Side-chain fit between a minibinder and an LprI-like protein

An aspartate on one of the target's helices served as both a polar partner and a packing surface, with a serine of the starting binder hydrogen-bonded to it and a valine resting against it. The target was a bacterial lysozyme inhibitor LprI-like N-terminal domain-containing protein, possibly represented here by a single domain, and the binder was a helical minibinder of 92 residues. All structures and binding effects described here were computed, not observed in an experiment.

Target sequence: MKLTKGALAFFLFLNYLSPASAETQYELNKAACDQLQKSDNSLNKVYQQVIARYKDDQTFISQFTTAQKKWIAFRDAYVASMYIPQYKESYGSVLPMCQCYMLEHITLDRIKQLQVWLDGVAEGDVCVGSVKS

Starting binder sequence: MTLEELYEEVLKELEKIVKISEKGESAVGGILKLEGELDHEAEEAEDEDAKELLYIFIELLFKAQKGEDIREAVEEARKKAEKLLKKVKERE

The aspartate was target Asp76. Binder Ser26, in a loop, hydrogen-bonded to it and to the neighboring Arg75. Along the binder's second helix, Val28 lay against target Asp76, Leu32 against target Gln99 and Cys100, and His40 against target Tyr26, while Glu35 formed a salt bridge with target Lys88. From the binder's third helix, Phe62 met target Pro85 and Gln65 met target Ala80. This design was the first lead, and each candidate was built from the current lead and compared with it.

1. Changing binder Leu32 to Arg and Lys33 to His sharply reduced predicted binding. In the second helix, the leucine had covered target Gln99 and Cys100, and the lysine had only grazed target Asp34 and Gln37. The candidate could not be placed reliably on the target, so its contacts were unknown. A long, charged arginine was plausibly hard to accommodate where a nonpolar side chain had packed, but the two changes were not separated. Neither was kept.

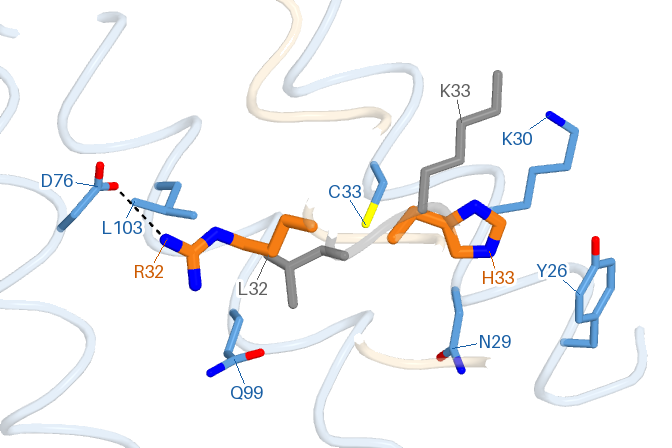
Binder Leu32 to Arg and Lys33 to His near target Cys33, Asp76, Gln99 and Leu103, with old side chains in gray, new ones in orange and target residues in blue. The close-ups each come from a single predicted structure, whose polar contacts are dashed; only those that persist from model to model count as bonds in the text.

2. For binder Phe62 to Tyr, the computed verdict on binding was neutral. The phenylalanine, in the third helix, had rested on Pro85 in a target loop, whereas the tyrosine only brushed the adjacent Gln86. In this setting the added hydroxyl and the altered contact appeared to cost little and gain little. The starting design remained the current lead.

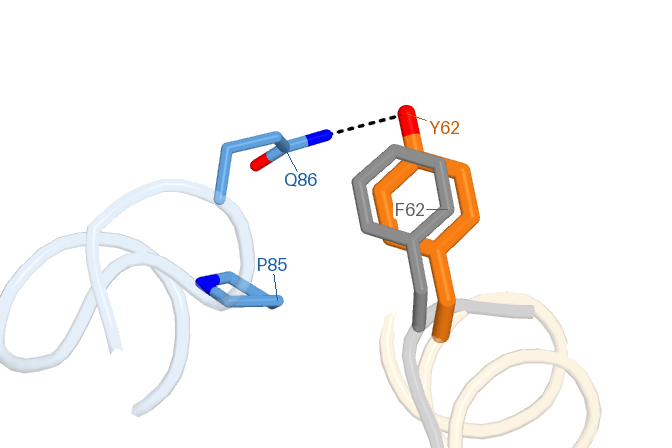
Binder Phe62 to Tyr beside target Pro85 and Gln86.

3. The candidate with binder Glu25 changed to Asn was predicted to bind about as well as the current lead. The glutamate, in the loop before the second helix, had scarcely reached target Asn44, and the shorter, neutral asparagine hydrogen-bonded to it. A new hydrogen bond often just replaces one made with water, which may explain the lack of gain. The change was not adopted.

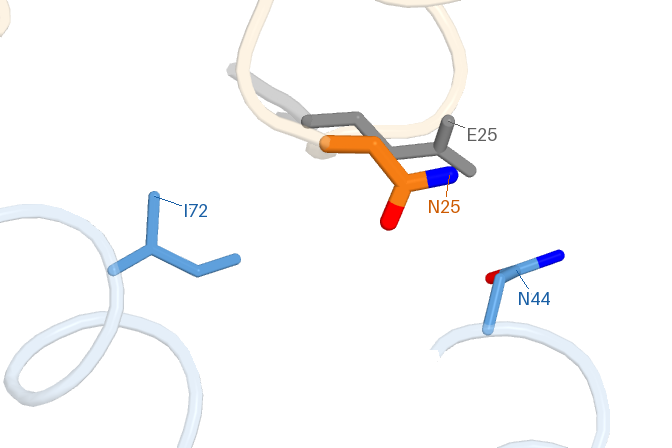
Binder Glu25 to Asn with target Asn44 and Ile72.

4. Changing Leu32 to Val made the binder bind far better in the model. Valine kept the leucine's contacts with target Gln99 and Cys100 and added target Pro96. Further along the second helix, binder Lys33 now rested on target Cys33, and binder Glu37 on target Tyr26. Valine is still nonpolar but shorter than leucine, so it probably let the whole helix settle more snugly against the target. This candidate became the current lead.

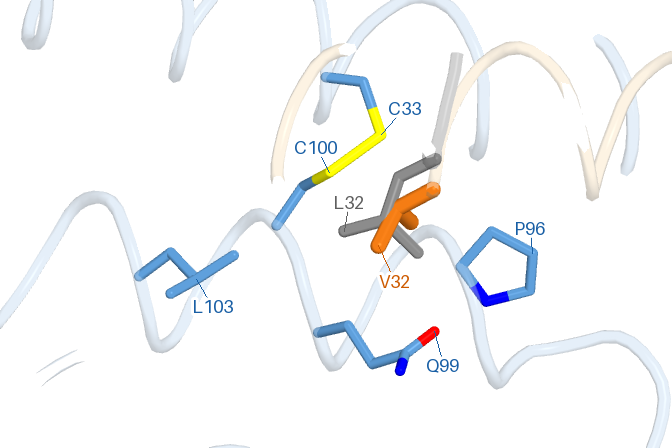
Binder Leu32 to Val among target Cys33, Pro96, Gln99, Cys100 and Leu103.

5. Binder Leu61 to Arg was classed as lowering predicted affinity. The leucine, in the third helix, had lightly touched target Gln99, while the arginine found no lasting partner and the binder shifted on the target. Binder Glu25 picked up target Tyr47 and Gln48, but binder Ser26 lost its hydrogen bond to target Asp76, and binder Val32 left target Pro96 and Gln99. A bulky charge at a marginal contact seems to have unseated more important ones. Leu61 stayed.

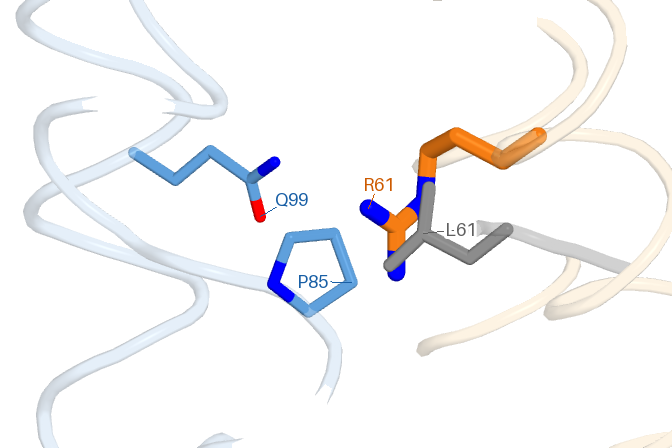
Binder Leu61 to Arg near target Pro85 and Gln99.

6. The joint effect of binder His40 to Tyr and Gln65 to Met was to reduce predicted binding. Tyrosine lay against target Tyr26 as histidine had. Methionine kept the glutamine's contact with target Ala80, extended to Val79 and Pro85, and made a backbone-to-backbone hydrogen bond with target Ala77. Binder Ile58 and Leu61 also gained target Pro85, and binder Phe62 gained target Gln86, but the salt bridge from binder Glu35 to target Lys88 disappeared. The broader packing brought no advantage, and the decline could not be assigned to either change. Both were set aside.

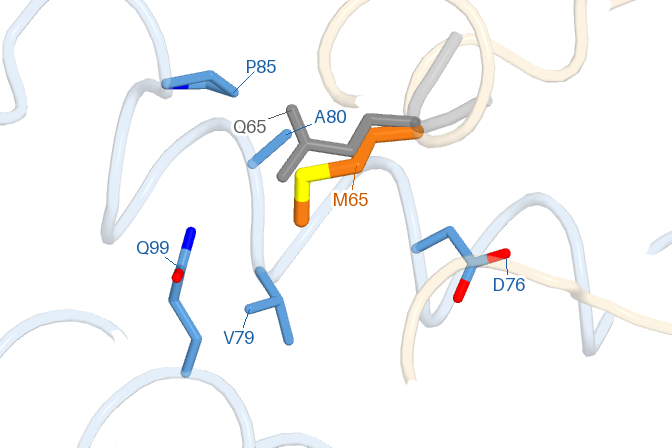
Binder Gln65 to Met with target Asp76, Val79, Ala80 and Pro85.

7. For binder Glu25 to Gln, the predicted verdict was strongly unfavorable. In the current lead, the glutamate both touched target Asn44 and hydrogen-bonded to it. Glutamine lay against target Asn44 and Gln48 without that bond, and binder Ile58 lost contact with target Lys88. Loss of charge alone was a doubtful explanation, since neutral asparagine had been tolerated in the starting design. The hydrogen bond, which asparagine made and glutamine lacked, may have mattered more, although the contacts hardly explained so large a drop. Glu25 was retained.

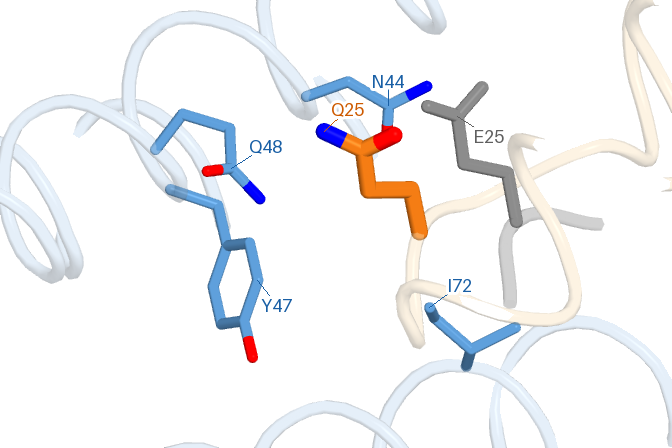
Binder Glu25 to Gln with target Asn44, Tyr47, Gln48 and Ile72.

8. The candidate combining binder Val32 to Ile with Gln65 to Met was expected to bind worse than the current lead. Isoleucine held target Pro96, Gln99 and Cys100 and also reached target Cys33. Methionine again met target Val79 and Ala80, with a backbone hydrogen bond to Ala77, and binder Phe62 gained target Gln86. Isoleucine is the size of leucine and may have brought back some crowding, but a cost from the methionine could not be excluded. Neither change was carried forward.

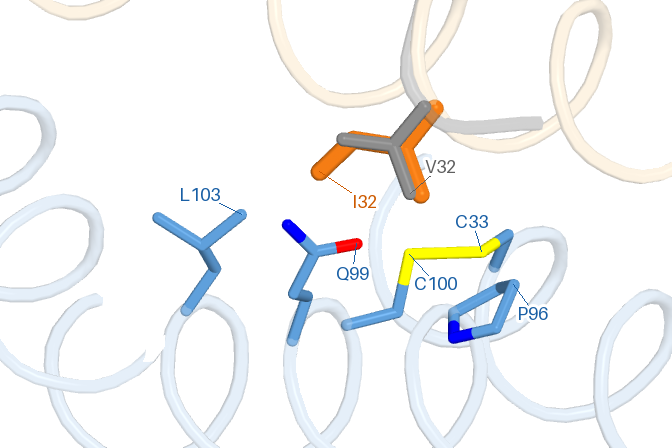
Binder Val32 to Ile among target Cys33, Pro96, Gln99 and Cys100.

9. Changing Lys33 to Met weakened the binder's modelled hold on the target. The lysine had leaned on target Cys33 while forming a salt bridge with target Asp34. Methionine lay against target Cys33 and Lys30 but had no charge to offer the aspartate. The extra packing apparently did not repay the lost ion pair, and Lys33 was kept.

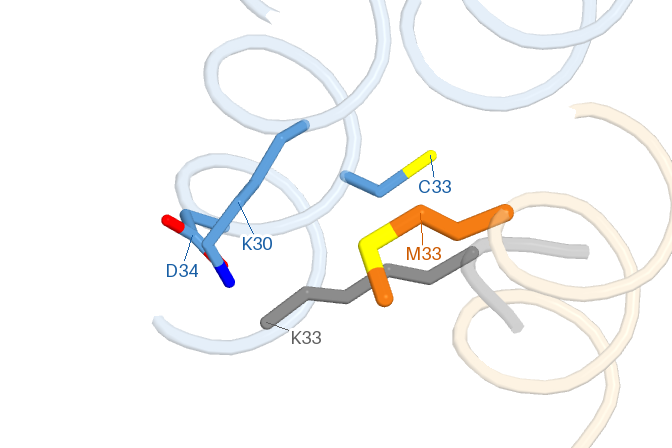
Binder Lys33 to Met beside target Lys30, Cys33 and Asp34.

10. Binder Val28 to Phe together with Lys33 to Ser was classed as greatly lowering computed affinity. Phenylalanine stayed on target Asp76 and stretched to target Leu103, while serine touched target Cys33 but gave up the salt bridge to Asp34. Binder Gln65 gained target Pro85, and binder Ile58 parted from target Lys88. The missing charge echoed the previous candidate, and a large ring in place of valine may have added strain, though their shares were unknown. The current lead stood.

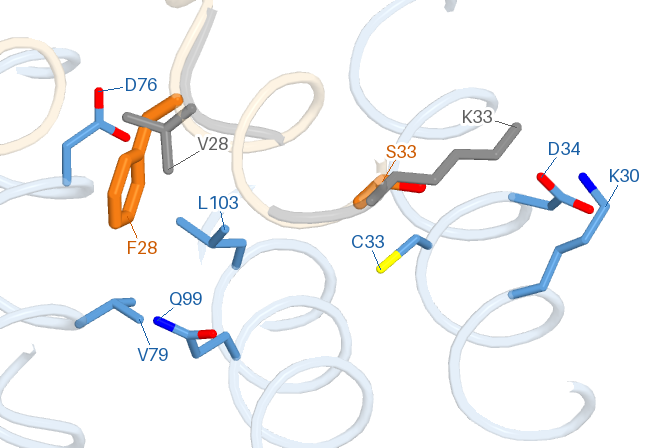
Binder Val28 to Phe and Lys33 to Ser with target Cys33, Asp34, Asp76 and Leu103.

11. Changing binder Glu35 to Gly and Glu37 to Pro cut predicted binding severely. Glu35 had paired with target Lys88 and Glu37 had lain against target Tyr26, but no dependable arrangement of the new complex emerged. Both positions were in the second helix, where glycine would add flexibility and proline would interrupt backbone hydrogen bonding. Damage to the helix was therefore a reasonable inference, alongside the loss of the side chains. Both changes were dropped.

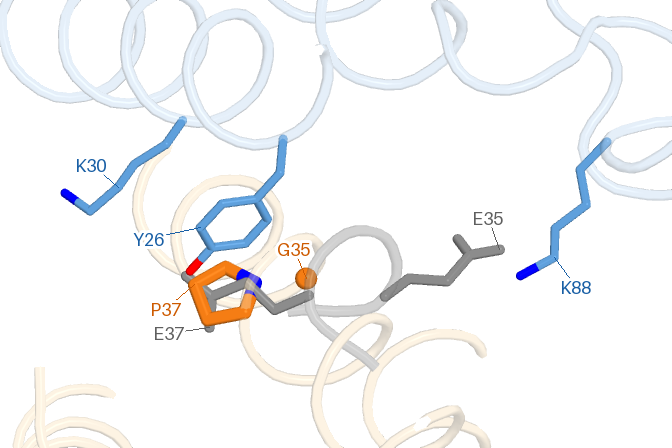
Binder Glu35 to Gly and Glu37 to Pro near target Tyr26, Lys30 and Lys88.

12. For binder Gly29 to Ile with Gln65 to Met, the computed verdict was favorable. The glycine, in the second helix, had hardly met target Leu36, whereas isoleucine fitted against target Leu36 and Asp40. Methionine spread from target Ala80 to Asp76 and Val79 and made the backbone hydrogen bond with Ala77. Binder Glu35 gained target Pro96, and binder Asp39 touched and hydrogen-bonded to target Ser93. In exchange, binder Ser26 lost its bond to target Arg75, and binder Lys33 and Glu35 lost their salt bridges. Since Met65 had also appeared in two poorer candidates, filling the space beside position 29 seemed the likelier source of the gain, but neither change was tested alone. Both were carried forward in what became the current lead.

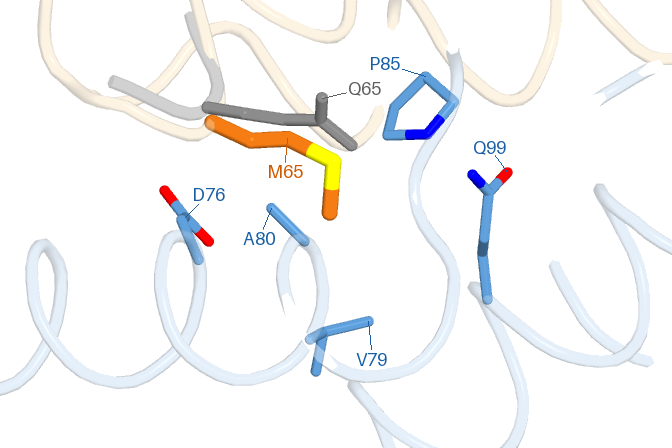
Binder Gln65 to Met beside target Asp76, Val79 and Ala80.

13. The candidate with binder Ile29 changed to Phe was predicted to bind worse. The ring kept target Leu36 and Asp40 and reached on to target Arg75 and Leu103, but binder Val32 lost target Gln99. The larger side chain probably propped the helix away from the target, gaining contacts at the expense of its neighbor one turn along. Ile29 remained.

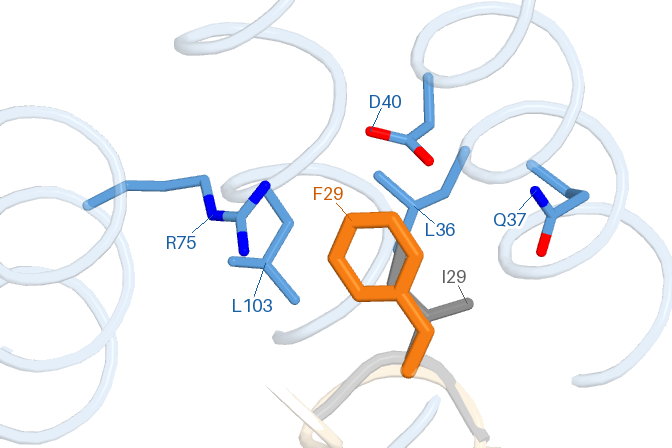
Binder Ile29 to Phe among target Leu36, Asp40, Arg75 and Leu103.

14. Changing Ile29 to His and Glu35 to Leu made the binder bind far worse in the model. The isoleucine had rested on target Leu36 and Asp40 and the glutamate on target Pro96, while the candidate's placement was too uncertain to assign contacts. A polar ring may have suited the surface at target Leu36 poorly, but the binder's new leucine could also have contributed. The current lead was unchanged.

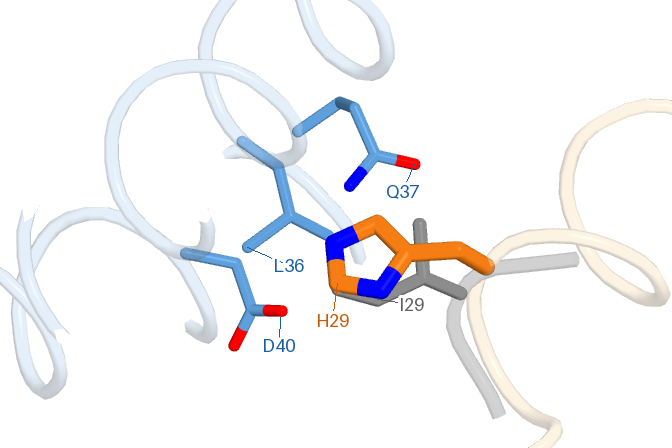
Binder Ile29 to His near target Leu36, Gln37 and Asp40, with the candidate laid onto the earlier design's pose.

15. Binder Phe62 to Tyr, now made in the current lead, was classed as strongly lowering predicted affinity. Phenylalanine had covered target Pro85 and Gln86, and tyrosine kept only Pro85. Binder Lys66 picked up target Gln86, but binder Val32 lost target Cys100, binder Glu35 lost target Pro96, and binder Asp39 lost its hydrogen bond to target Ser93. The same change had been neutral in the starting design, which suggested that the later interface had less freedom to accommodate a hydroxyl. Phe62 was kept.

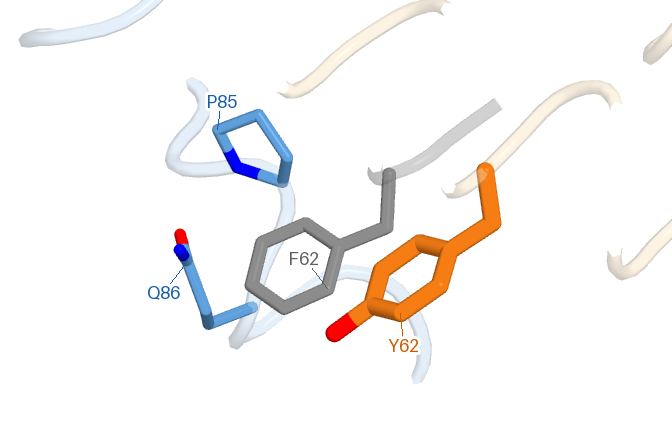
Binder Phe62 to Tyr beside target Pro85 and Gln86, with the earlier binder laid onto the new pose.

16. Changing binder Lys51 to Arg left predicted binding essentially as it was. The lysine, in the third helix, had no consistent partner on the target, and the arginine formed a salt bridge with Glu89 in the target. Ion pairs at the edge of an interface compete with water and often add little, as may have happened here. The change was not taken up.

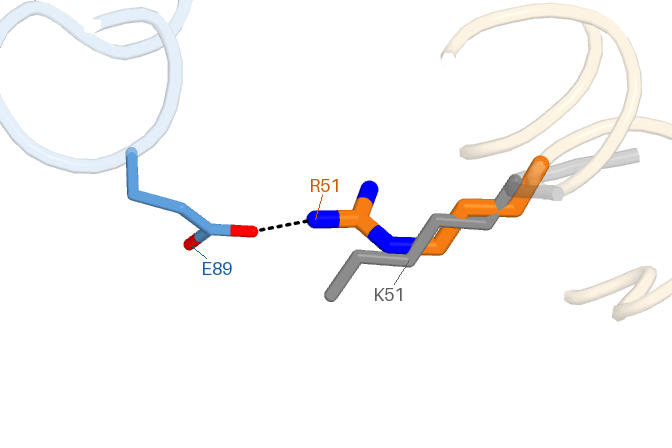
Binder Lys51 to Arg with target Glu89.

The best design overall was candidate 12, which carried Leu32 to Val, Gly29 to Ile and Gln65 to Met. It was predicted to bind far better than the starting design, and its interface was modelled with confidence.

Final binder sequence: MTLEELYEEVLKELEKIVKISEKGESAVIGIVKLEGELDHEAEEAEDEDAKELLYIFIELLFKAMKGEDIREAVEEARKKAEKLLKKVKERE

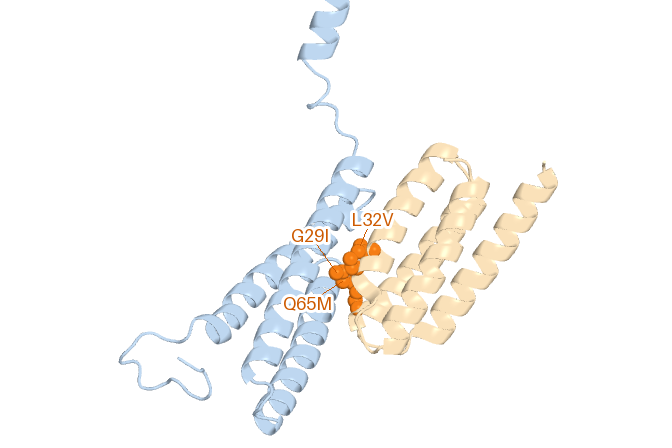
The whole final complex, with the target in pale blue, the binder in pale orange and the side chains that differ from the start as orange spheres.

The predictions favored a binder whose second helix presented compact, branched, nonpolar side chains: Val28 against target Asp76, Ile29 against target Leu36 and Asp40, and Val32 against target Pro96, Gln99 and Cys100. The evidence was clearest for valine at position 32. Polar residues flanked this patch, with binder Ser26 bonded to target Asp76, binder Glu37 and His40 on target Tyr26, and binder Asp39 paired with target Lys88 and Ser93. Where they were compared, glutamate was preferred to glutamine at binder position 25, and lysine to methionine at position 33.

On the binder's third helix, the favored design set nonpolar Ile58, Leu61 and Phe62 around target Pro85, with binder Tyr55 and Glu59 hydrogen-bonded to target Glu89 and Gln86 respectively. Binder Met65 lay over target Val79 and Ala80, though its own worth was unresolved. In the binder, the predictions argued against phenylalanine at 29, arginine at 61 and, in the final setting, tyrosine at 62. Less directly, paired changes counted against extra bulk at 28 or 32, a charge at 32, a polar ring at 29, and glycine and proline at 35 and 37. Overall, they favored side chains that fitted the available space and left their neighbors seated over those that merely reached more of the target.